User: The target is a putative bacterial endonuclease, possibly a single domain of it.

Target sequence: MPSSEWFLYLIRCSGGQLYTGITTDVERRFSEHKSGKGAKFLRGKGPLELVFQQQVGDRSAASRTEVRVKKMSKSDKEKMIISGTIKPAQT

Starting nanobody sequence: EVQLVESGGGLVQPGGSLRLSCAASGFTSSDLHMSWVRQAPGKGLEWVATIRLKTGNTDYVDSVKGRFTISRDNAKKSLYLQMNSLRAEDTAVYYCAKPGASGSRGGYRGQGTLVTVSS

Structure prediction before any mutation:
Amino acid sequence: MPSSEWFLYLIRCSGGQLYTGITTDVERRFSEHKSGKGAKFLRGKGPLELVFQQQVGDRSAASRTEVRVKKMSKSDKEKMIISGTIKPAQT
Amino acid sequence: EVQLVESGGGLVQPGGSLRLSCAASGFTSSDLHMSWVRQAPGKGLEWVATIRLKTGNTDYVDSVKGRFTISRDNAKKSLYLQMNSLRAEDTAVYYCAKPGASGSRGGYRGQGTLVTVSS
Repeated sequence: MPSSEWFLYLIRCSGGQLYTGITTDVERRFSEHKSGKGAKFLRGKGPLELVFQQQVGDRSAASRTEVRVKKMSKSDKEKMIISGTIKPAQT
Repeated sequence: EVQLVESGGGLVQPGGSLRLSCAASGFTSSDLHMSWVRQAPGKGLEWVATIRLKTGNTDYVDSVKGRFTISRDNAKKSLYLQMNSLRAEDTAVYYCAKPGASGSRGGYRGQGTLVTVSS
């Protein structure tokens, strides 16, 4: 199959923690998280806020981007949310 | 249209205090949080603090915890940053900011207000 359109997104928990995920449908996935059917990390940490989303390419590109973003500090993720874009990978 | 106007910057000695203000207009009812960010001369942008508009919950970068306090007045659509025990490293242009709405739009920030901490 041709590649699907993948998004990277961030969710802020009630305690201020940031969760990183990728999906092809941000609205559906966020609804799953809110209802407790999503990631275990997010259970009991509501109310949840969707604070960032960006299209990042095919699944392979999204997986690489997710790994990179998960390694970012809280401060760098907050900066990413404000700037509205994911910094390109350094080479 | 969203407009953000910062004020309250100036020259202050180390150990001094300043209170920054941000007048915000054009916000929709869906706005969830606002932030202060800063940029020191020749450096990249640094996140400083965030407040959740509905709850008032706050979060800060470690280097300013205990010295800075973010607050808001929802009725006046204003955001504030009380800065105490200022240090030379706090010298920067300070911006209030909001993230973009859902979708892929970037965030919004004003023109900034300069804070200089110098002897």

Model: All structures and outcomes here are computed predictions, and none reflects a measured affinity.

User: What do p.Thr50Asp and p.Gly103Ser do to the nanobody?

Model: The mutant ranks lower than the start, which remains the current lead. Binder Thr50 in CDR2 originally grazes target Arg12 and Glu78, and Gly103 in CDR3 grazes target Gln53. The mutant cannot be placed reliably, so its contacts offer no explanation.

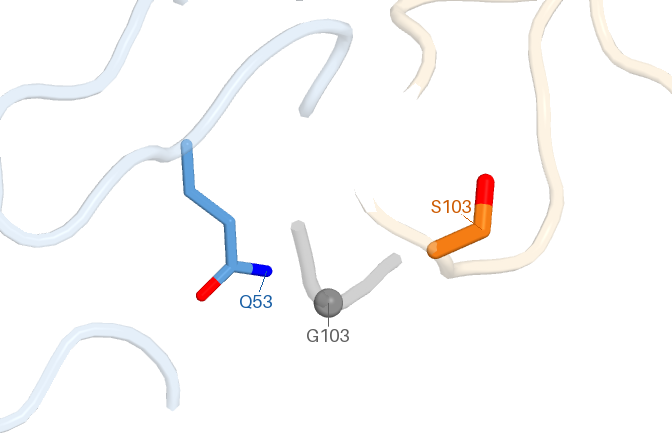
The p.Gly103Ser edit is overlaid on the earlier pose, with the old residue gray, the new one orange and target Gln53 blue. The close-ups each come from a single predicted structure, whose polar contacts are dashed; the text counts only contacts that most of the models share.

User: What about p.Ser35Gly with p.Ala97Arg?

Model: The pair is predicted to impair binding and is dropped. Binder Ser35 in CDR1 and Ala97 in CDR3 both rest against target Ile82. A long, charged arginine may suit that hydrophobic spot poorly, but the new pose is uncertain and either edit could be responsible.

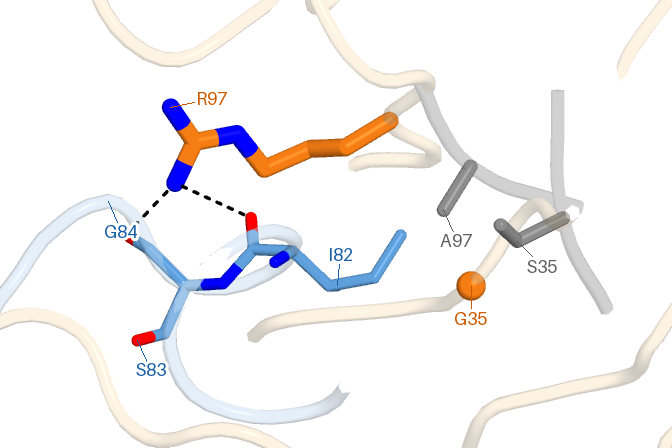
The p.Ala97Arg and p.Ser35Gly edits appear with target Ile82, Ser83 and Gly84.

User: And p.His33Trp with p.Asn57Gln?

Model: This ranks lower, so the start stays. Binder His33 in CDR1 hydrogen-bonds to target Arg12, while Asn57 in CDR2 brushes target Ser14. Both replacements are larger and might fit badly, though there is no dependable pose to confirm it.

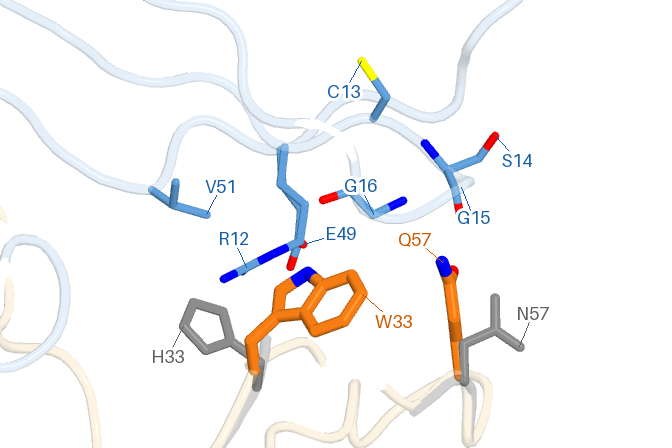
Overlaid on the earlier pose, p.His33Trp and p.Asn57Gln appear with target Arg12, Ser14, Glu49 and their neighbours.

User: How do p.Leu32Val and p.Ser104Asp fare?

Model: They are predicted to be deleterious and are not kept. Binder Leu32 in CDR1 leans on target Glu49, and Ser104 in CDR3 skims target Gln53 and Gly84. Valine may lack leucine's reach, but the mutant's placement is too uncertain to tell.

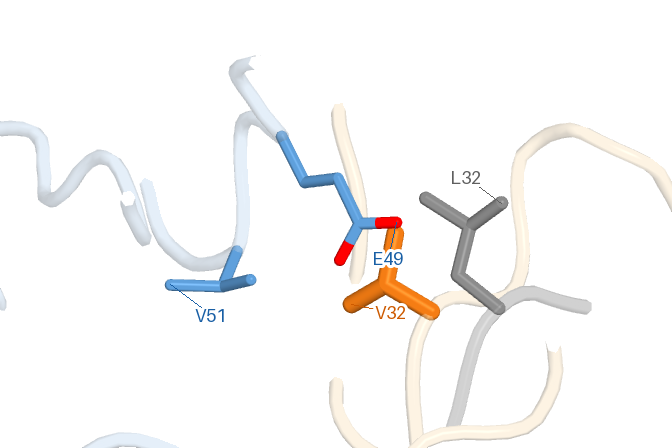
The p.Leu32Val edit is shown with target Glu49 and Val51.

User: What happens with p.Arg52Asn?

Model: It is predicted to improve binding and becomes the current lead. In CDR2, Arg52 forms a salt bridge with target Glu49 and a hydrogen bond to the backbone of target Cys13. Asn52 instead bonds to the backbone of target Ser14, and the pose shifts. Binder Leu32 now meets target Pro47, and binder His33 gains a backbone hydrogen bond with target Glu49.

Binder Ser35 leaves target Ile82, and a like-charge pairing of binder Asp59 with target Glu78 gives way to another, binder Asp31 near target Glu49. The shorter side chain plausibly lets CDR1 settle in, outweighing the lost salt bridge.

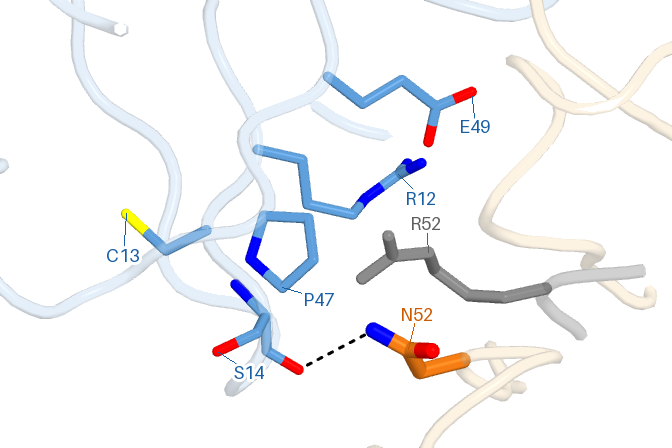
The p.Arg52Asn edit appears with target Arg12, Cys13, Ser14, Pro47 and Glu49.

User: What does p.Ser102Thr do?

Model: It ranks lower than the current lead and is dropped. Ser102 in CDR3 has a backbone hydrogen bond with target Gln53, which threonine only grazes. Binder Gly103 also loses its backbone bonds to target Leu50 and Gln53, suggesting that the branched side chain disturbs the loop's alignment with this strand.

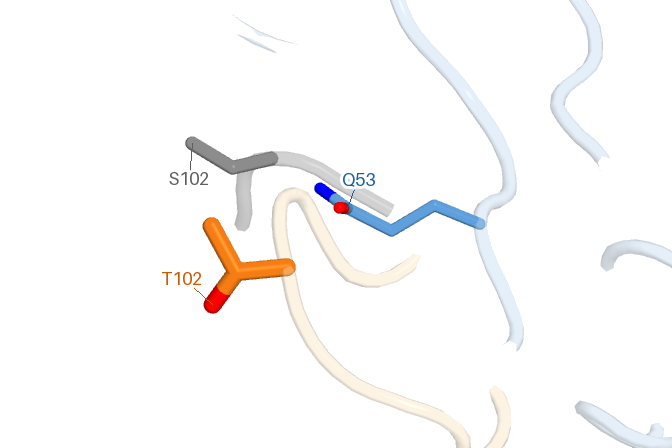
The p.Ser102Thr edit appears with target Gln53, the old binder overlaid on the new pose.

User: How about p.Asp31Ser, p.Pro99Ala and p.Gly103Lys?

Model: The set is predicted to be neutral, so the current lead stands. Ser31 removes the negative charge near target Glu49. In CDR3, Ala99 keeps proline's contact with target Val51 but not Ile81, and Lys103 trades glycine's backbone bonds for packing against target Phe7 and Gln53. Binder Ala101 gains contacts with target Leu50 and Gln53, while binder Ser102 and Gly107 lose backbone bonds. Gains and losses may cancel.

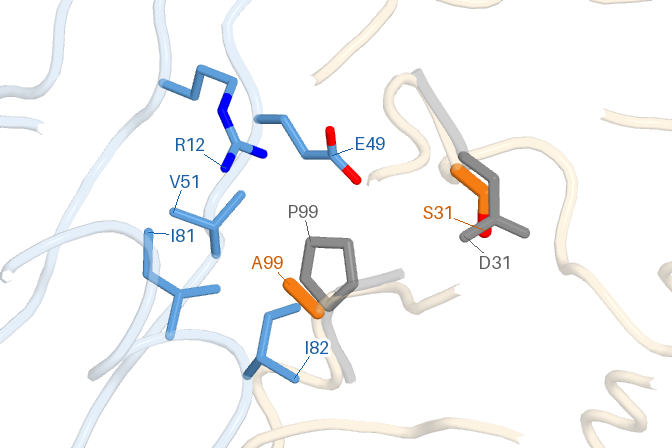
The p.Pro99Ala and p.Asp31Ser edits appear with target Arg12, Glu49, Val51, Ile81 and Ile82.

User: And p.Ser30Asn?

Model: It ranks about the same and is not carried forward. Either residue at this CDR1 position only brushes target Glu49. Binder Leu32 loses its contact with target Pro47, and binder His33 and Asn52 lose hydrogen bonds, so the contacts do not explain the unchanged ranking.

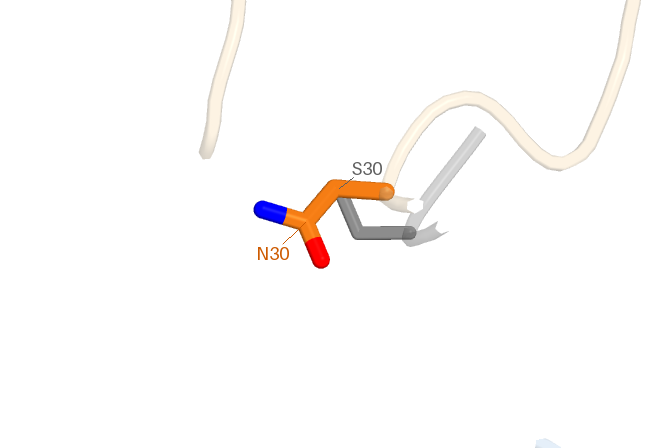
The p.Ser30Asn edit is shown with no target residue close enough to draw.

User: What comes of p.Asp59Asn with p.Gly100Asn?

Model: Together they are predicted to be beneficial, and both enter the current lead. In CDR2, Asp59's salt bridge with target Lys74 is replaced by Asn59 lying against that lysine and hydrogen-bonding to the backbone of target Gly15. Binder position 100 remains marginal, grazing target Val51 instead of Leu50.

CDR3 also redistributes its contacts. Ser102 and Gly103 lose their backbone bonds, while Ala101 meets target Leu50 and gains a backbone bond with target Gln53, and binder Gly107 adds one with target Ile81. Neither edit can be credited alone.

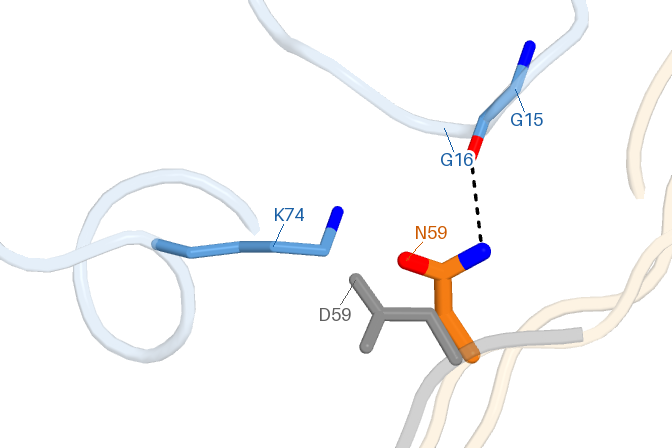
The p.Asp59Asn edit is shown with target Gly15, Gly16 and Lys74.

User: What about p.Asn100Leu, p.Ala101His and p.Gly107Leu?

Model: This mutant ranks far lower and is discarded. It has no trustworthy pose. Binder Asn100 contributes little contact, but Ala101 and Gly107 hold CDR3 to the target through backbone bonds, and bulky replacements may prevent that close approach.

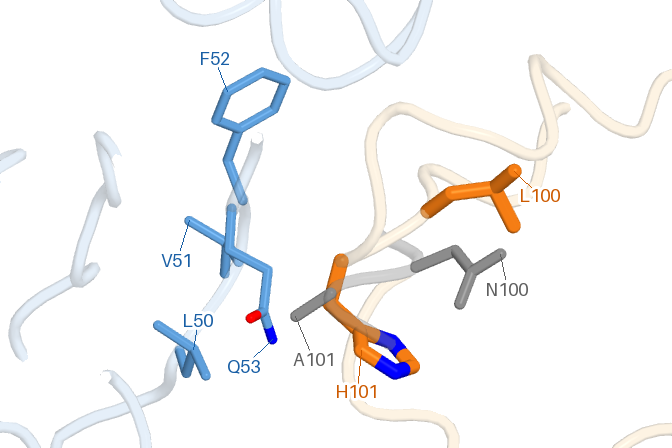
The p.Ala101His and p.Asn100Leu edits appear with target Leu50, Val51, Phe52 and Gln53.

User: And p.Asp31Asn, p.Ser35Phe and p.Arg105Asn?

Model: They are predicted to impair binding severely, and none is kept. In the current lead, Asp31 sits near target Glu49, Ser35 skims target Glu78, and Arg105 in CDR3 skims target Ser83 and Gly84. Phenylalanine might crowd the interface, but without a reliable pose the cause stays open.

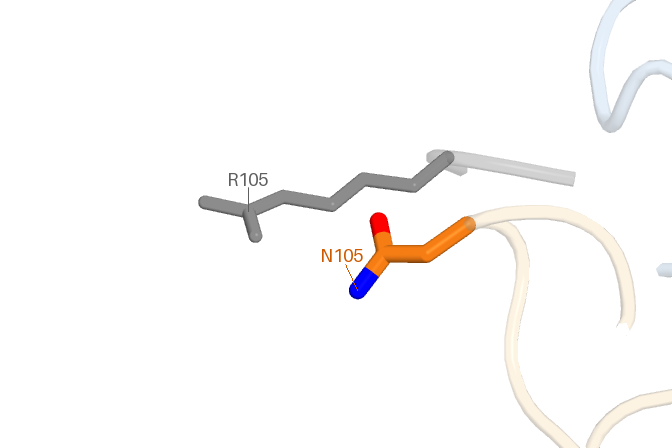
The p.Arg105Asn edit is shown with no target residue within drawing range.

User: How do p.Thr55Glu and p.Ala101Trp compare?

Model: They rank far below the current lead, which stays. In CDR2, Thr55 brushes target Ser14, whereas Glu55 rests on target Pro47. Trp101 retains alanine's contacts with target Leu50 and Val51 but loses the backbone bond with Gln53, and binder Gly107 loses its bond with target Ile81. Extra bulk seems a poor substitute for those bonds, though Glu55 may contribute.

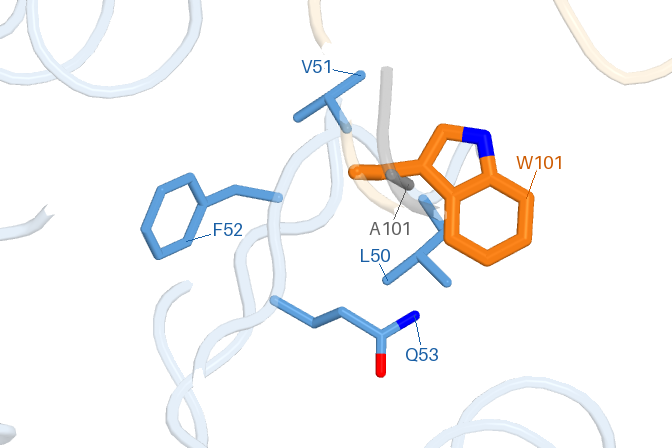
The p.Ala101Trp edit appears with target Leu50, Val51, Phe52 and Gln53.

User: What do p.Ser30Thr, p.Lys98Ser and p.Ala101Thr do?

Model: The combination is predicted to be strongly deleterious and is dropped. Thr30 loses serine's faint contact with target Glu49, while position 98 in CDR3 grazes target Ile82 either way. Thr101 keeps target Val51 but loses Leu50 and the Gln53 bond. Binder Leu32 also loses target Pro47 and its backbone bond with Glu49, so both CDR1 and CDR3 appear to loosen.

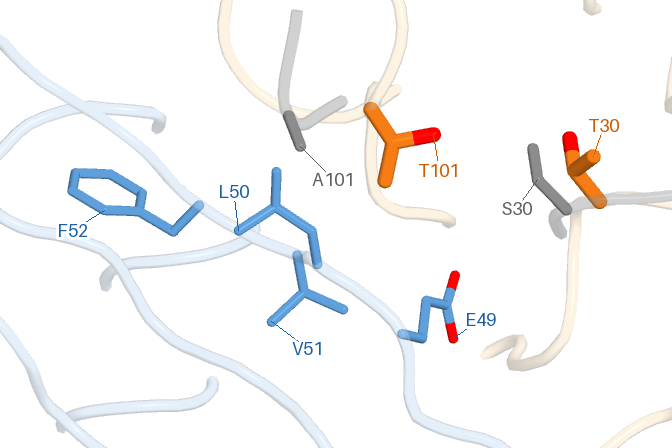
The p.Ala101Thr and p.Ser30Thr edits appear with target Glu49, Leu50, Val51 and Phe52.

User: What about p.Pro99Ala, p.Gly103Lys and p.Arg105Ala?

Model: This mutant ranks higher and becomes the current lead. Ala99 keeps target Val51 and gives up Ile81. Lys103 lies against target Phe7 and Gln53, where glycine only grazed Gln53, and binder Ser104 gains a backbone bond with that glutamine. Ala105, like the arginine, makes only glancing contact.

The first two edits also appear in an earlier neutral mutant. Here Gly103 has no backbone bonds left to lose, which may explain the difference, although the accompanying edit differs too.

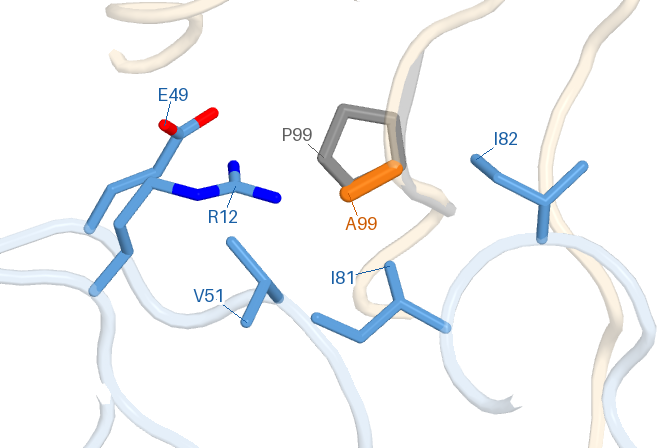
The p.Pro99Ala edit is shown with target Arg12, Glu49, Val51, Ile81 and Ile82.

User: How does p.His33Glu fare?

Model: It is predicted to impair binding greatly, so histidine stays. His33 rests against target Arg12 and hydrogen-bonds with target Glu49. Glu33 gains a salt bridge with that arginine but loses the Glu49 bonds, the pose shifts, and binder Leu32 loses target Pro47 and its own bond with Glu49. New contacts with target Lys74, Lys79 and Ile82 do not compensate. An acid here probably unseats CDR1 from the acidic target residue.

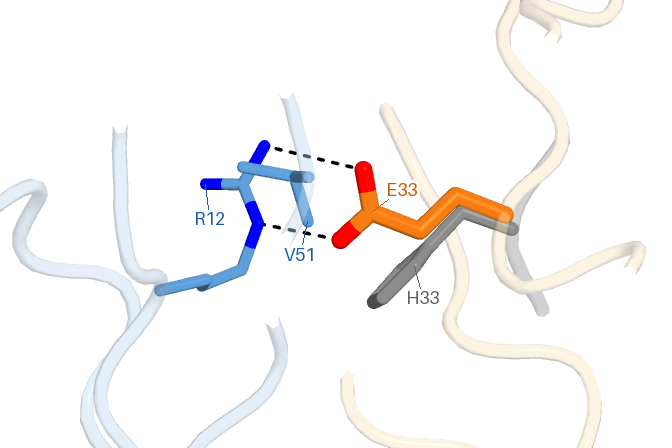
The p.His33Glu edit appears with target Arg12 and Val51, the old binder overlaid on the new pose.

User: And p.Ser30Asp, p.Asn59Asp and p.Ala99Tyr?

Model: The mutant ranks much lower and is set aside. Position 30 still just brushes target Glu49, and Asp59 regains the salt bridge with target Lys74 at the cost of the Gly15 bond. Tyr99 contacts target Ile81 and Ile82 instead of Val51. Despite gains at binder Val37 and Ala101, Ala97 loses target Ile82 and Lys103 loses target Phe7 and Gln53, perhaps because the ring displaces CDR3.

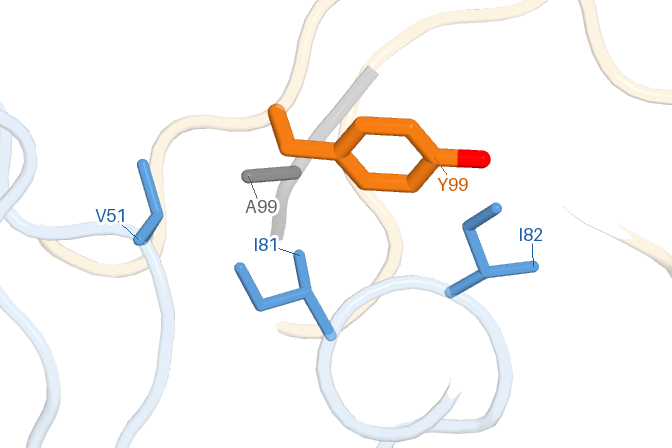
The p.Ala99Tyr edit is shown with target Val51, Ile81 and Ile82.

User: What happens with p.Leu32Asn, p.Ala99Tyr and p.Ala105Pro?

Model: These are predicted to be highly deleterious, leaving the current lead unchanged. Asn32 only grazes target Glu49, losing leucine's packing and backbone bond, and Pro105 has no lasting contact. Tyr99 again moves to target Ile81 and Ile82, while binder Lys103 and Ser104 lose their hold on target Gln53. The recurring pattern implicates tyrosine without isolating it.

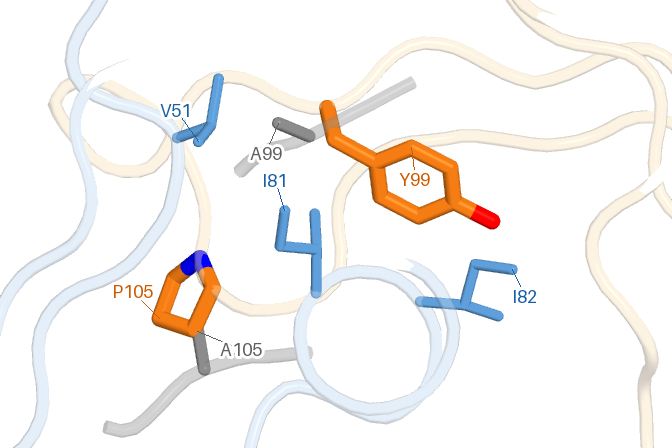
The p.Ala99Tyr and p.Ala105Pro edits appear with target Val51, Ile81 and Ile82.

User: What does p.Ala101Thr do alone?

Model: It ranks far lower, and alanine stays. Both residues touch target Leu50 and form the backbone bond with target Gln53, so the contacts do not explain the drop. Every mutant with a larger residue here ranks far lower, which suggests there is little room.

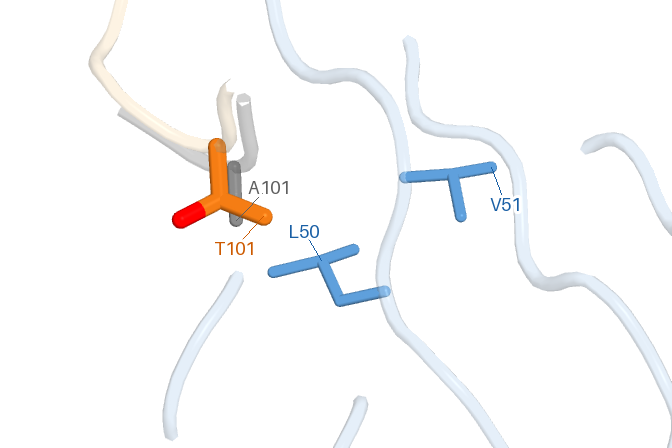
The p.Ala101Thr edit is shown with target Leu50 and Val51.

User: Which design is best overall?

Model: The current lead, carrying p.Arg52Asn, p.Asp59Asn, p.Pro99Ala, p.Gly100Asn, p.Gly103Lys and p.Arg105Ala, ranks far above the start and has a confidently predicted interface.

Final sequence: EVQLVESGGGLVQPGGSLRLSCAASGFTSSDLHMSWVRQAPGKGLEWVATINLKTGNTNYVDSVKGRFTISRDNAKKSLYLQMNSLRAEDTAVYYCAKANASKSAGGYRGQGTLVTVSS

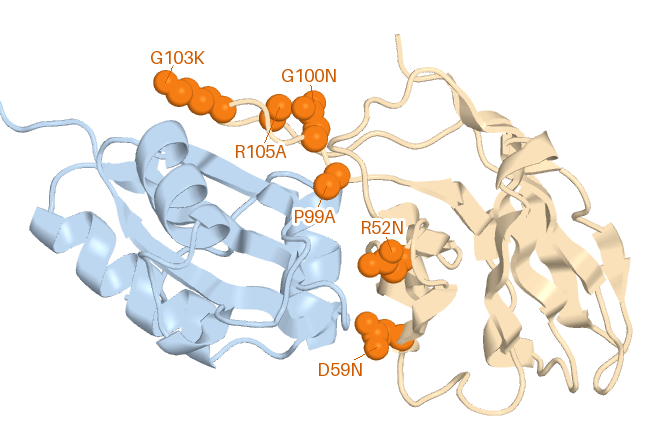
The whole final complex shows the target in pale blue and the binder in pale orange, with side chains that differ from the start as orange spheres.

User: What does this target want from a binder?

Model: The predictions favor a close fit built on backbone hydrogen bonds. In CDR1, they favor Leu32 against target Pro47 and Glu49, and His33 linking target Arg12 and Glu49. In CDR2, short neutral amides at 52, 57 and 59 bond to the backbone of target Ser14 and Gly15.

In CDR3, they favor small residues at 97, 99, 101 and 107 against target Leu50, Val51, Ile81 and Ile82, with the long Lys103 along target Phe7 and the Ser104 backbone paired with target Gln53. Hydrophobic framework residues cover the target's helices, Leu45 at target Ile82 and Trp47 at target Lys74, Ser75 and Glu78.

The predictions disfavor threonine at binder positions 101 and 102 and, less certainly because those edits come in groups, bulk at 35, 97, 99, 101 or 107. They also disfavor Arg52 and Glu33, whose salt bridges come with poorer modelled contact along CDR1.